# Sequential Edits to a Nanobody Against an Alphaproteobacterial Cold-Shock Protein

The target is a cold-shock protein from Alphaproteobacteria, possibly one domain of a longer chain.

Target sequence: MPIGKVKFFNIDKGYGFIAPEDGGNDSFVHISAVERAGMTTLQTDQRVSYDIENDQRGKASAVNLQSV

Starting nanobody, numbered sequentially along the chain: QVQLVETGGGLVQAGGSLRLSCAASGRLFRYYSMAWFRQAPGTEREFVALIKADGTIYYADSVKGRFVISRDNDKNMAYLQMNSLKSEDTAIYYCGADHAEPGDILTGPDEYAYWGQGTQVTVSS

Predicted structure:
């Protein structure tokens, strides 16, 4: 299960990015995944575990978020 | 979760107009991209129009200049104004919703997580 730090989360636009701890590409995170995890927002540098979910275009997003 | 319900379909003469509505549930509507697709018998769902959360709009070439997509975030509604209707516009119209990264264009039906049950539009000659 990947672990990363929140790069930023823009609550007004409803999205942000998570930078994986071990390097590689940032993961897009939508406010719907934040709410499913029981949170209202994410803080810059917040450490989270997450899964990567791909859509049909191969675009990845972070789901199943948990603070660590 | 978002539930979607389409209304406004019906029978119309060629050259006429209809306005479709899509009512969405939930408080996160403003953060979703909304789209209309259509499906005629024996075909796959065909992209018609989308409006992203940031207001960016795309149309299929076959409907440009005739159809107008819009949304009302306060009412949790998306709309499709269909003008100058042709017999080839006859189909079941579906409202879809999903999120997108900045810059993404969601024109494939498999890219949408939520769908309504559809509303029939029939254009007679």
């Amino acid at each position: 299960m990947p672990i990363g730090k929140v790069k930023f989360f823009n609550i007004d636009k409803g999205y942000g990015f998570i930078a994986p701890e071990d390097g590689g590409n940032d993961s897009f995170v939508h406010i719907s995944a934040v709410e499913r995890a029981g949170m209202t927002t994410l803080q810059t540098d917040q450490r989270v575990s997450y899964d990567i979910e791909n859509d049909q275009r191969g675009k990845a997003s972070a789901v199943n978020l948990q603070s660590v | 979760q978002v539930q979607l319900v389409e209304t406004g379909g019906g029978l119309v003469q060629a050259g006429g107009s209809l306005r479709l509505s899509c009512a969405a549930s939930g408080r996160l509507f403003r953060y979703y991209s909304m789209a209309w697709f259509r499906q005629a018998p024996g075909t796959e769902r065909e992209f018609v129009a989308l409006i992203k959360a940031d207001g960016t709009i795309y149309y299929a070439d076959s409907v440009k200049g005739r159809f107008v997509i819009s949304r009302d975030n306060d009412k949790n509604m998306a709309y499709l104004q269909m003008n100058s209707l042709k017999s080839e516009d006859t189909a079941i119209y579906y409202c879809g919703a999903d999120h997108a990264e900045p810059g993404d264009i969601l024109t494939g039906p498999d890219e949408y997580a939520y769908w309504g049950q559809g509303t029939q539009v029939t254009v007679s000659s």

None of the binders described here was made or tested; their structures and binding effects alike are computed predictions.

## 1. D110E

The first round tested D110E, in CDR3 of the starting design, which served as the first parent. The edit was predicted to leave the binder's hold on the target as it was. In the parent, binder D110 lay against Q56 in a target loop. The model did not place E110 with confidence, so its contacts are unknown. Glutamate keeps the negative charge and is only slightly longer, which may be why little changed. The parent was retained.

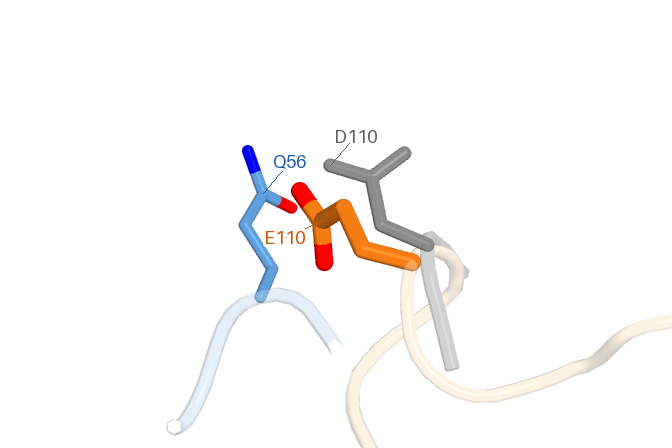
Close-up of D110E near target residue Q56, with the old side chain in gray, the new one in orange and the target in blue. Each close-up shows one of several predicted models, with close polar atoms joined by dashes; the discussion ignores those that don't recur across predictions.

## 2. E101M, P102W and I105E

Carrying the three CDR3 edits E101M, P102W and I105E, the binder was predicted to bind worse than the parent. In the parent, E101 rested on target F28 and P102 on target Y15, both strand residues, while I105 made only marginal contact with R57. None of the three new side chains was placed confidently. Tryptophan is far bulkier than proline, so it may have fitted poorly beside Y15, but the round cannot divide the loss among its edits. The parent stayed unchanged.

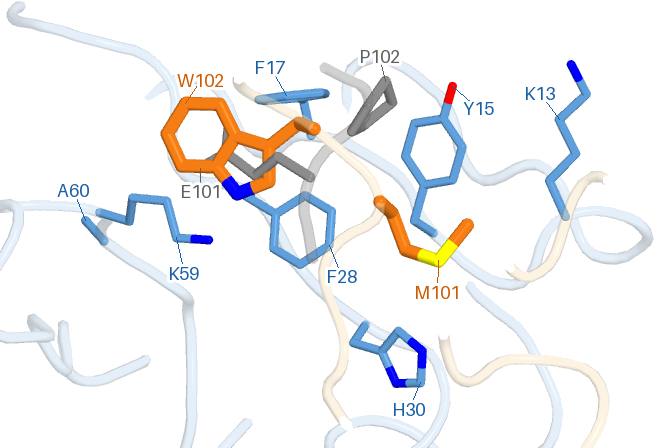
Close-up of E101M and P102W, with target residues K13, Y15, F17, F28, H30, K59 and A60.

## 3. L28K

The predicted binding outcome for L28K, in CDR1, was a loss against the parent. L28 had packed against S32 and E35 on a target helix. The position of K28 was uncertain, so no replacement contact can be claimed. A lysine might have been expected to pair with the acidic E35, yet the prediction went the other way. The likelier reading is that this spot favors a nonpolar side chain over a charged one. L28 was kept.

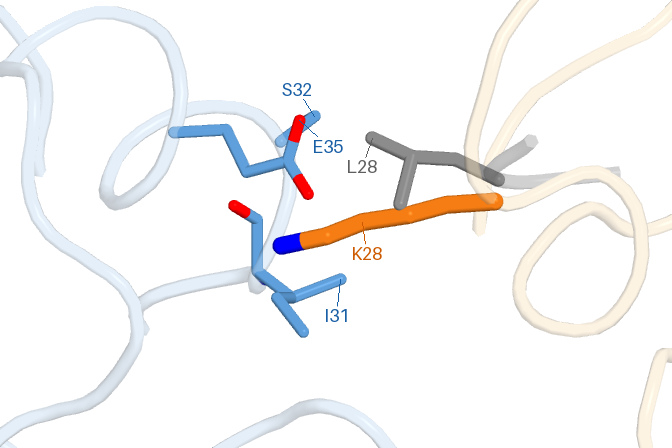
Close-up of L28K, the variant laid onto the earlier design's pose, with target residues I31, S32 and E35.

## 4. I105L and D110N

With I105L and D110N put into CDR3, predicted affinity for the target held. I105 had only grazed target R57, and L105 made no lasting contact with the target. At the other position, N110 kept the packing against target Q56 that D110 had provided. Asparagine is close to aspartate in size but carries no charge, which suggests that the charge at 110 mattered little to the prediction. Neither edit was carried forward.

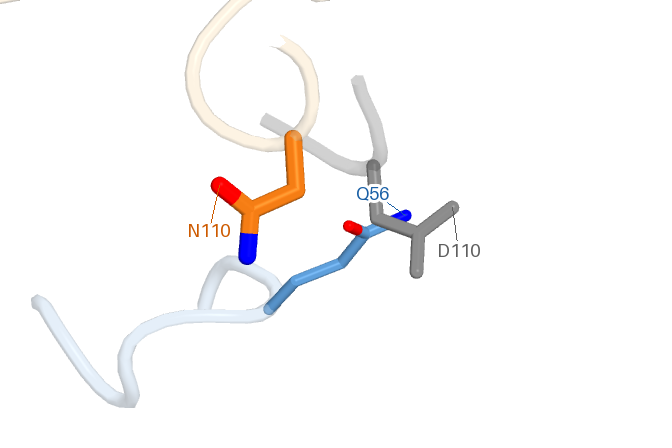
Close-up of D110N beside target residue Q56.

## 5. Y31F and L106P

The paired edits Y31F, in CDR1, and L106P, in CDR3, were predicted to boost affinity for the target. Y31 had packed on target residues K13, G14 and I31, its side chain had hydrogen-bonded to the backbone of I11, and its own backbone had bonded to H30. F31 kept all of this except the bond to I11. L106 had brushed R57, and P106 made no stable contact.

Elsewhere, binder D104 gained packing on target K59, while binder E111 came close to D55, which bears the same charge. Phenylalanine preserves the aromatic surface, and the tyrosine's polar group may have been dispensable, but the gain cannot be assigned to either edit alone. Both entered the new parent.

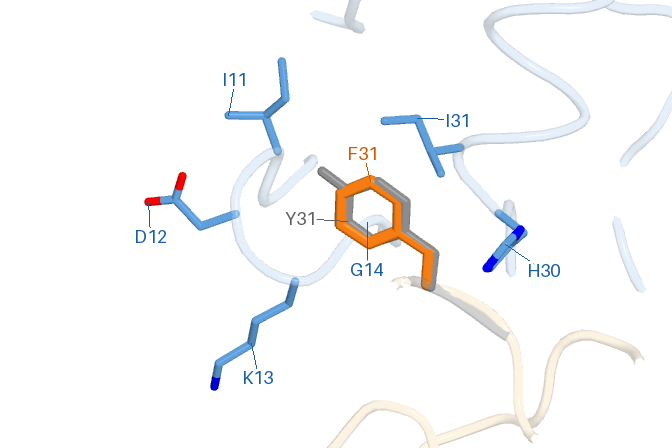
Close-up of Y31F, with target residues I11, D12, K13, G14, H30 and I31.

## 6. D98H

D98H, in CDR3, was predicted to leave the binder's hold on the target looser than the parent's. Neither D98 nor H98 had a stable contact with the target. The recorded change was next door: binder H99 no longer packed on target F28. An edit that replaces a negative charge with a larger ring may have disturbed its neighbor, though this is only an inference from one lost contact. The parent kept D98.

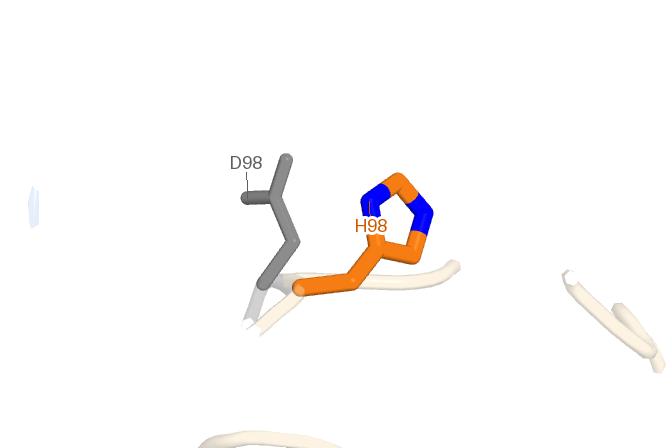
Close-up of D98H, where no target residue is close enough to be drawn.

## 7. F31L and Y114E

Carrying F31L in CDR1 and Y114E in CDR3, the binder was predicted to bind far worse than the parent. F31 had packed on target K13, G14 and I31, with its backbone hydrogen-bonded to H30. Y114 had only skimmed R36 on the target helix. Neither replacement was positioned confidently. Leucine is nonpolar like phenylalanine but lacks an aromatic ring, so the ring may be what position 31 needs. Because Y114E came along, that remains a suggestion. Neither edit was kept.

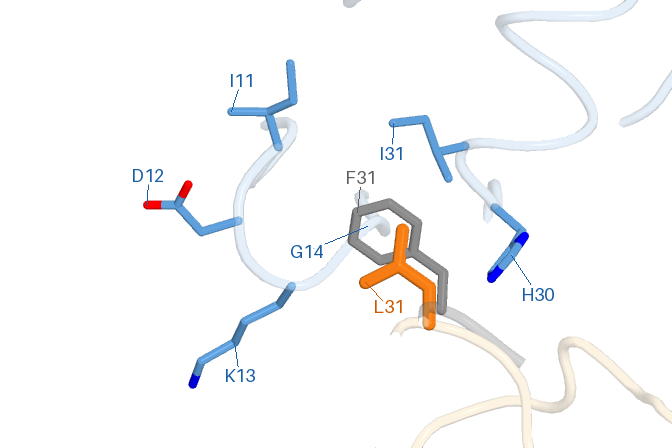
Close-up of F31L, with target residues I11, D12, K13, G14, H30 and I31.

## 8. D110H

The predicted binding outcome for D110H, compared with the parent, was a wash. D110 had packed on target Q56; H110 did the same and also reached the neighboring loop residue R57. The added contact brought no predicted benefit. Together with the glutamate and asparagine versions, this suggests that position 110 tolerates changes in both charge and size. The parent kept D110.

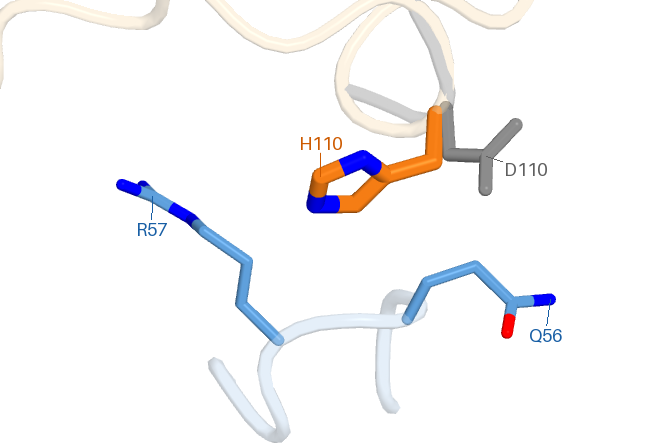
Close-up of D110H, with target residues Q56 and R57.

## 9. H99P and P102E

With H99P and P102E put into CDR3, predicted affinity for the target fell. In the parent, H99 packed on target F28 and H30, and P102 packed on Y15 and F28, so both edits altered contacts with the same patch of strand residues. The model was not confident about where either new side chain sat. Glutamate brings a charge to a place where a nonpolar proline had faced two aromatic residues, a plausible source of trouble, but this pair could not show which edit was responsible. Both were dropped.

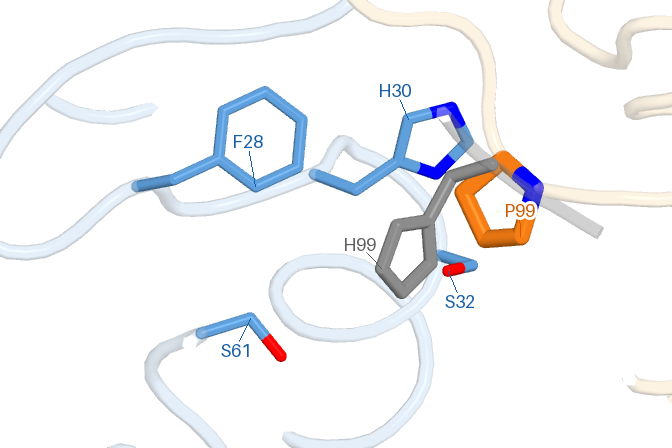
Close-up of H99P, with target residues F28, H30, S32 and S61.

## 10. P102E

Made alone, P102E was predicted to compromise affinity for the target severely relative to the parent. P102 had packed against target Y15 and F28, and the position of E102 was again uncertain. With no other edit present, the loss belongs to this substitution. The simplest inference is that a charged side chain suits this aromatic surface poorly. Why the loss was larger here than when H99P accompanied the same edit is not explained by the contacts. P102 stayed.

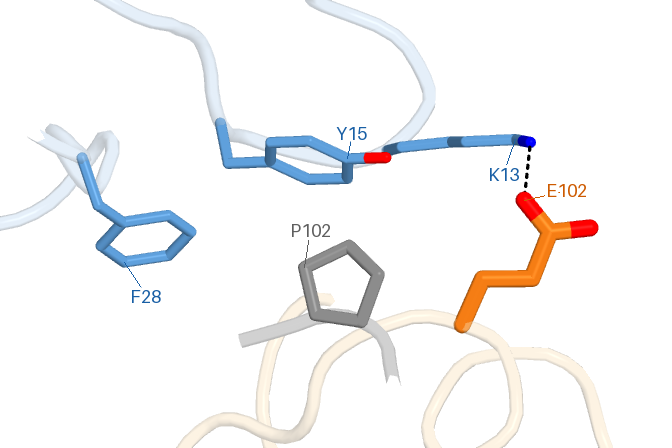
Close-up of P102E, with target residues K13, Y15 and F28.

## 11. D98H, H99A and E111G

The CDR3 edits D98H, H99A and E111G were together predicted to leave the binder's hold on the target tighter than the parent's. H98 still had no stable contact with the target. H99 had packed on target F28 and H30; A99 kept only H30. E111 had packed on R57 and formed a salt bridge with K59, but it also sat near the like-charged D55. G111 made no stable contact.

Binder D104 lost its packing and salt bridge with K59 and moved close to D55. Removing E111 took one negative charge away from D55, which may have helped despite the lost salt bridge. D98H had been unfavorable alone, so the gain depended on at least one of its companions, though which one is unresolved. All three edits joined the parent.

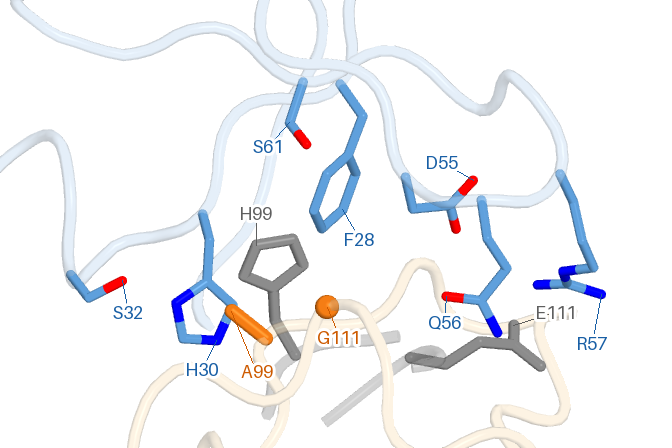
Close-up of H99A and E111G, with target residues F28, H30, S32, D55, Q56, R57 and S61.

## 12. R30I, D104E and D110S

Carrying R30I in CDR1 with D104E and D110S in CDR3, the binder was predicted to bind far worse than the parent. R30 had hydrogen-bonded through its side chain to the backbone of target D12. D104 had formed a salt bridge with R57 while lying near the like-charged D55, and D110 had packed on Q56. None of the replacements was confidently placed. Isoleucine's side chain cannot make the hydrogen bond that arginine made, which may account for part of the loss, but the three effects are not separable. The parent was unchanged.

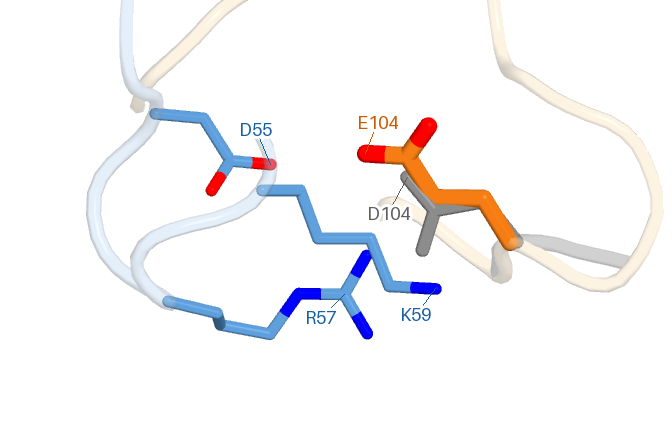
Close-up of D104E, the variant laid onto the earlier design's pose, with target residues D55, R57 and K59.

## 13. A99L, D104W and G108M

The predicted binding outcome for A99L, D104W and G108M, all in CDR3, was a large loss against the parent. A99 had packed on target H30, D104 had been salt-bridged to R57, and G108 had made slight contact with Q56. All three new side chains lacked a confident position. Tryptophan has no negative charge with which to hold R57, a likely handicap, although the two other enlargements may also have contributed. None of the edits was retained.

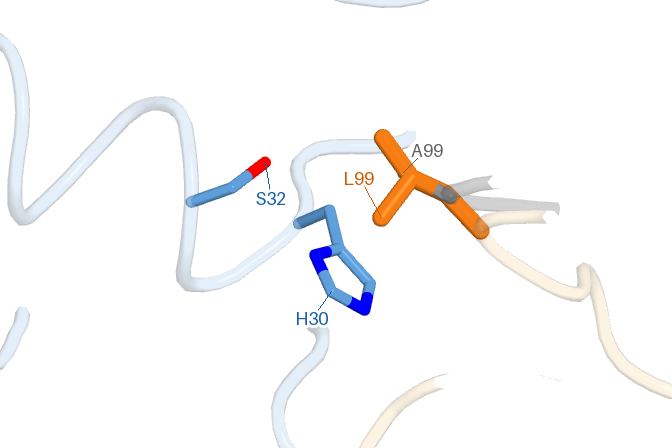
Close-up of A99L, with target residues H30 and S32.

## 14. S33L

With S33L put into CDR1, predicted affinity for the target rose by a large margin over the parent. Neither S33 nor L33 had a stable contact with the target, so the interface contacts do not explain the gain. Leucine is larger and nonpolar where serine is small and polar; any benefit may therefore be indirect, acting within the binder, but the contacts do not show how. As the only edit in the round, S33L accounts for the predicted improvement, and it entered the parent.

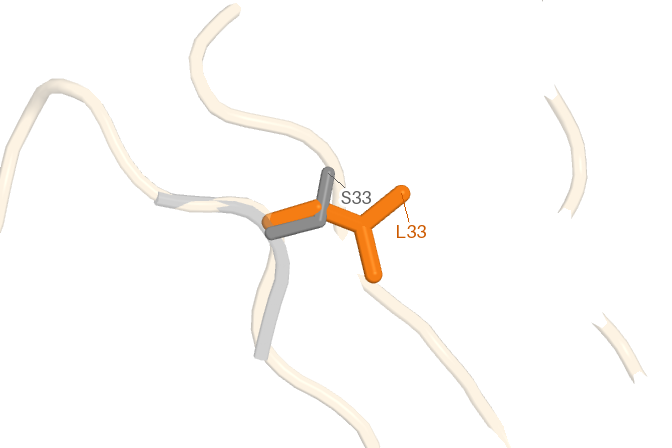
Close-up of S33L, where no target residue is close enough to be drawn.

## 15. F31Y and D104R

The pair F31Y, in CDR1, and D104R, in CDR3, was predicted to compromise affinity for the target severely. Y31 kept the parent's packing on target K13, G14 and I31 and the backbone bond to H30, and it regained the side-chain bond to the backbone of I11. D104 had been salt-bridged to R57 and packed on K59. R104 still packed on K59 and paired with D55 instead, but it now lay near R57, which has the same charge. That repulsion is a plausible cause, though F31Y was not tested separately. The parent kept F31 and D104.

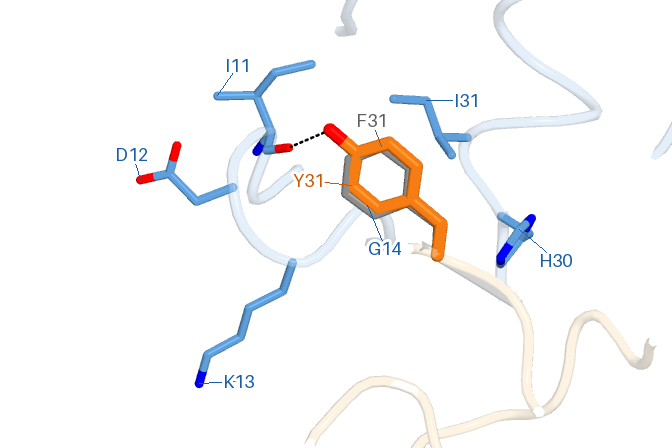
Close-up of F31Y, with target residues I11, D12, K13, G14, H30 and I31.

## 16. E101I and D104Q

E101I and D104Q, both in CDR3, were predicted to leave the binder's hold on the target much looser than the parent's. I101 kept the packing on target F28 and added K59, and the neighboring P102 also gained contact with F28. Q104, however, exchanged the salt bridge with R57 and the packing on K59 for a hydrogen bond to D55. Glutamine is uncharged, so losing the attraction to R57 may have outweighed the added contacts. The edits were not separated, and neither was adopted.

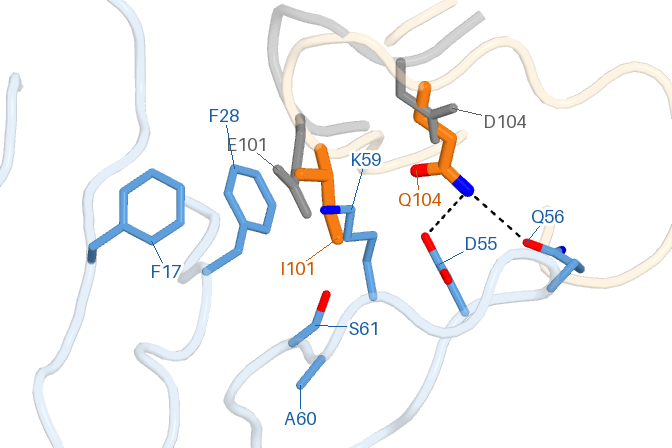
Close-up of E101I and D104Q, with target residues F17, F28, D55, Q56, K59, A60 and S61.

## 17. Y114L

Carrying Y114L in CDR3, the binder was predicted to bind worse than the parent. Y114 had touched target R36 only lightly, and L114 had no stable contact with the target. Leucine lacks tyrosine's aromatic ring and polar group, so either may matter here, but so slight a contact goes only a little way toward explaining the loss. Y114 remained in the parent.

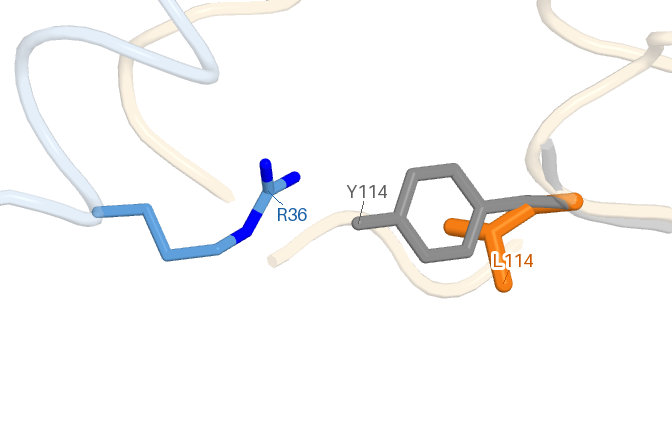
Close-up of Y114L near target residue R36.

## 18. L28K, F31H and E101W

The predicted binding outcome for L28K and F31H in CDR1 with E101W in CDR3 was a large loss against the parent. L28 had packed on target I31, S32 and E35; F31 had packed on K13, G14 and I31, with its backbone bonded to H30; and E101 had rested on F28. No replacement was placed confidently. L28K again put a charge where a nonpolar side chain had packed, consistent with its earlier loss when made alone. The shares of F31H and E101W remain unknown. The parent was kept.

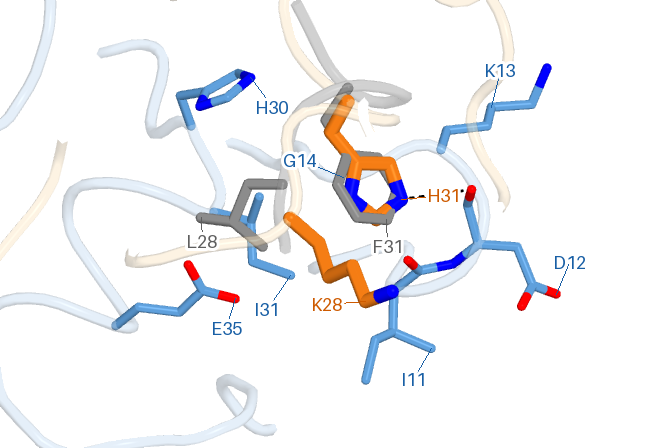
Close-up of L28K and F31H, with target residues I11, D12, K13, G14, H30, I31 and E35.

## Final design and what the target favors

The best design overall was the parent established by S33L. It carries Y31F, S33L, D98H, H99A, L106P and E111G, and was predicted to bind far better than the starting nanobody.

Final sequence: QVQLVETGGGLVQAGGSLRLSCAASGRLFRFYLMAWFRQAPGTEREFVALIKADGTIYYADSVKGRFVISRDNDKNMAYLQMNSLKSEDTAIYYCGAHAAEPGDIPTGPDGYAYWGQGTQVTVSS

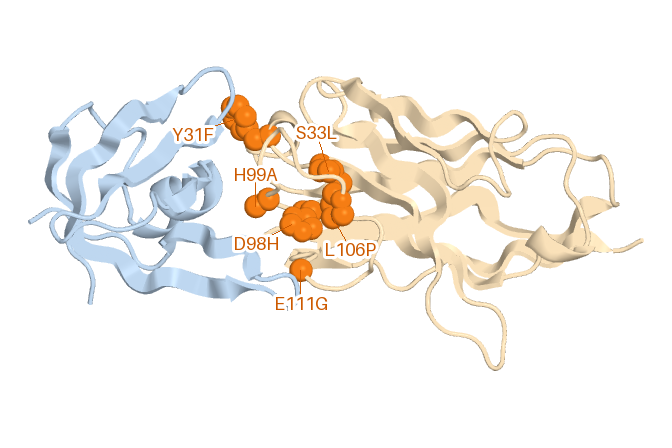
The whole final complex, with the target in pale blue, the binder in pale orange and the side chains that differ from the start as orange spheres.

The predictions favor a binder that meets this target with two nonpolar CDR1 contacts and a compact CDR3 carrying a well-placed negative charge. At position 28, a nonpolar leucine suits the helix residues I31, S32 and E35; lysine was unfavorable alone and again in combination. At position 31, phenylalanine serves the K13, G14 and I31 surface. Leucine, histidine and a return to tyrosine all appeared in losing sets, but never alone, so the preference is likely rather than proven. Leucine at 33 gave a large predicted gain without touching the target, a reminder that useful positions can lie outside the contact list.

In CDR3, proline at 102 fits beside Y15, and glutamate there should be avoided. Aspartate at 104 faces R57 and K59. Arginine, glutamine, tryptophan and even glutamate came with large losses, always alongside other edits, so both its charge and its short length may matter. E101 rests on F28, and every set that replaced it lost, though its own role was never isolated. Alanine at 99 and glycine at 111 belong to a favorable set, which suggests that small side chains are acceptable there and that extra negative charge near D55 is not required.

Position 110 is more forgiving: glutamate and histidine alone, and asparagine with I105L, left predicted affinity about the same. Y114 is best left in place, since leucine there was unfavorable by itself. More contacts did not reliably mean stronger predicted binding. For this target, the predictions reward matching charge and polarity to each patch over simply adding contact.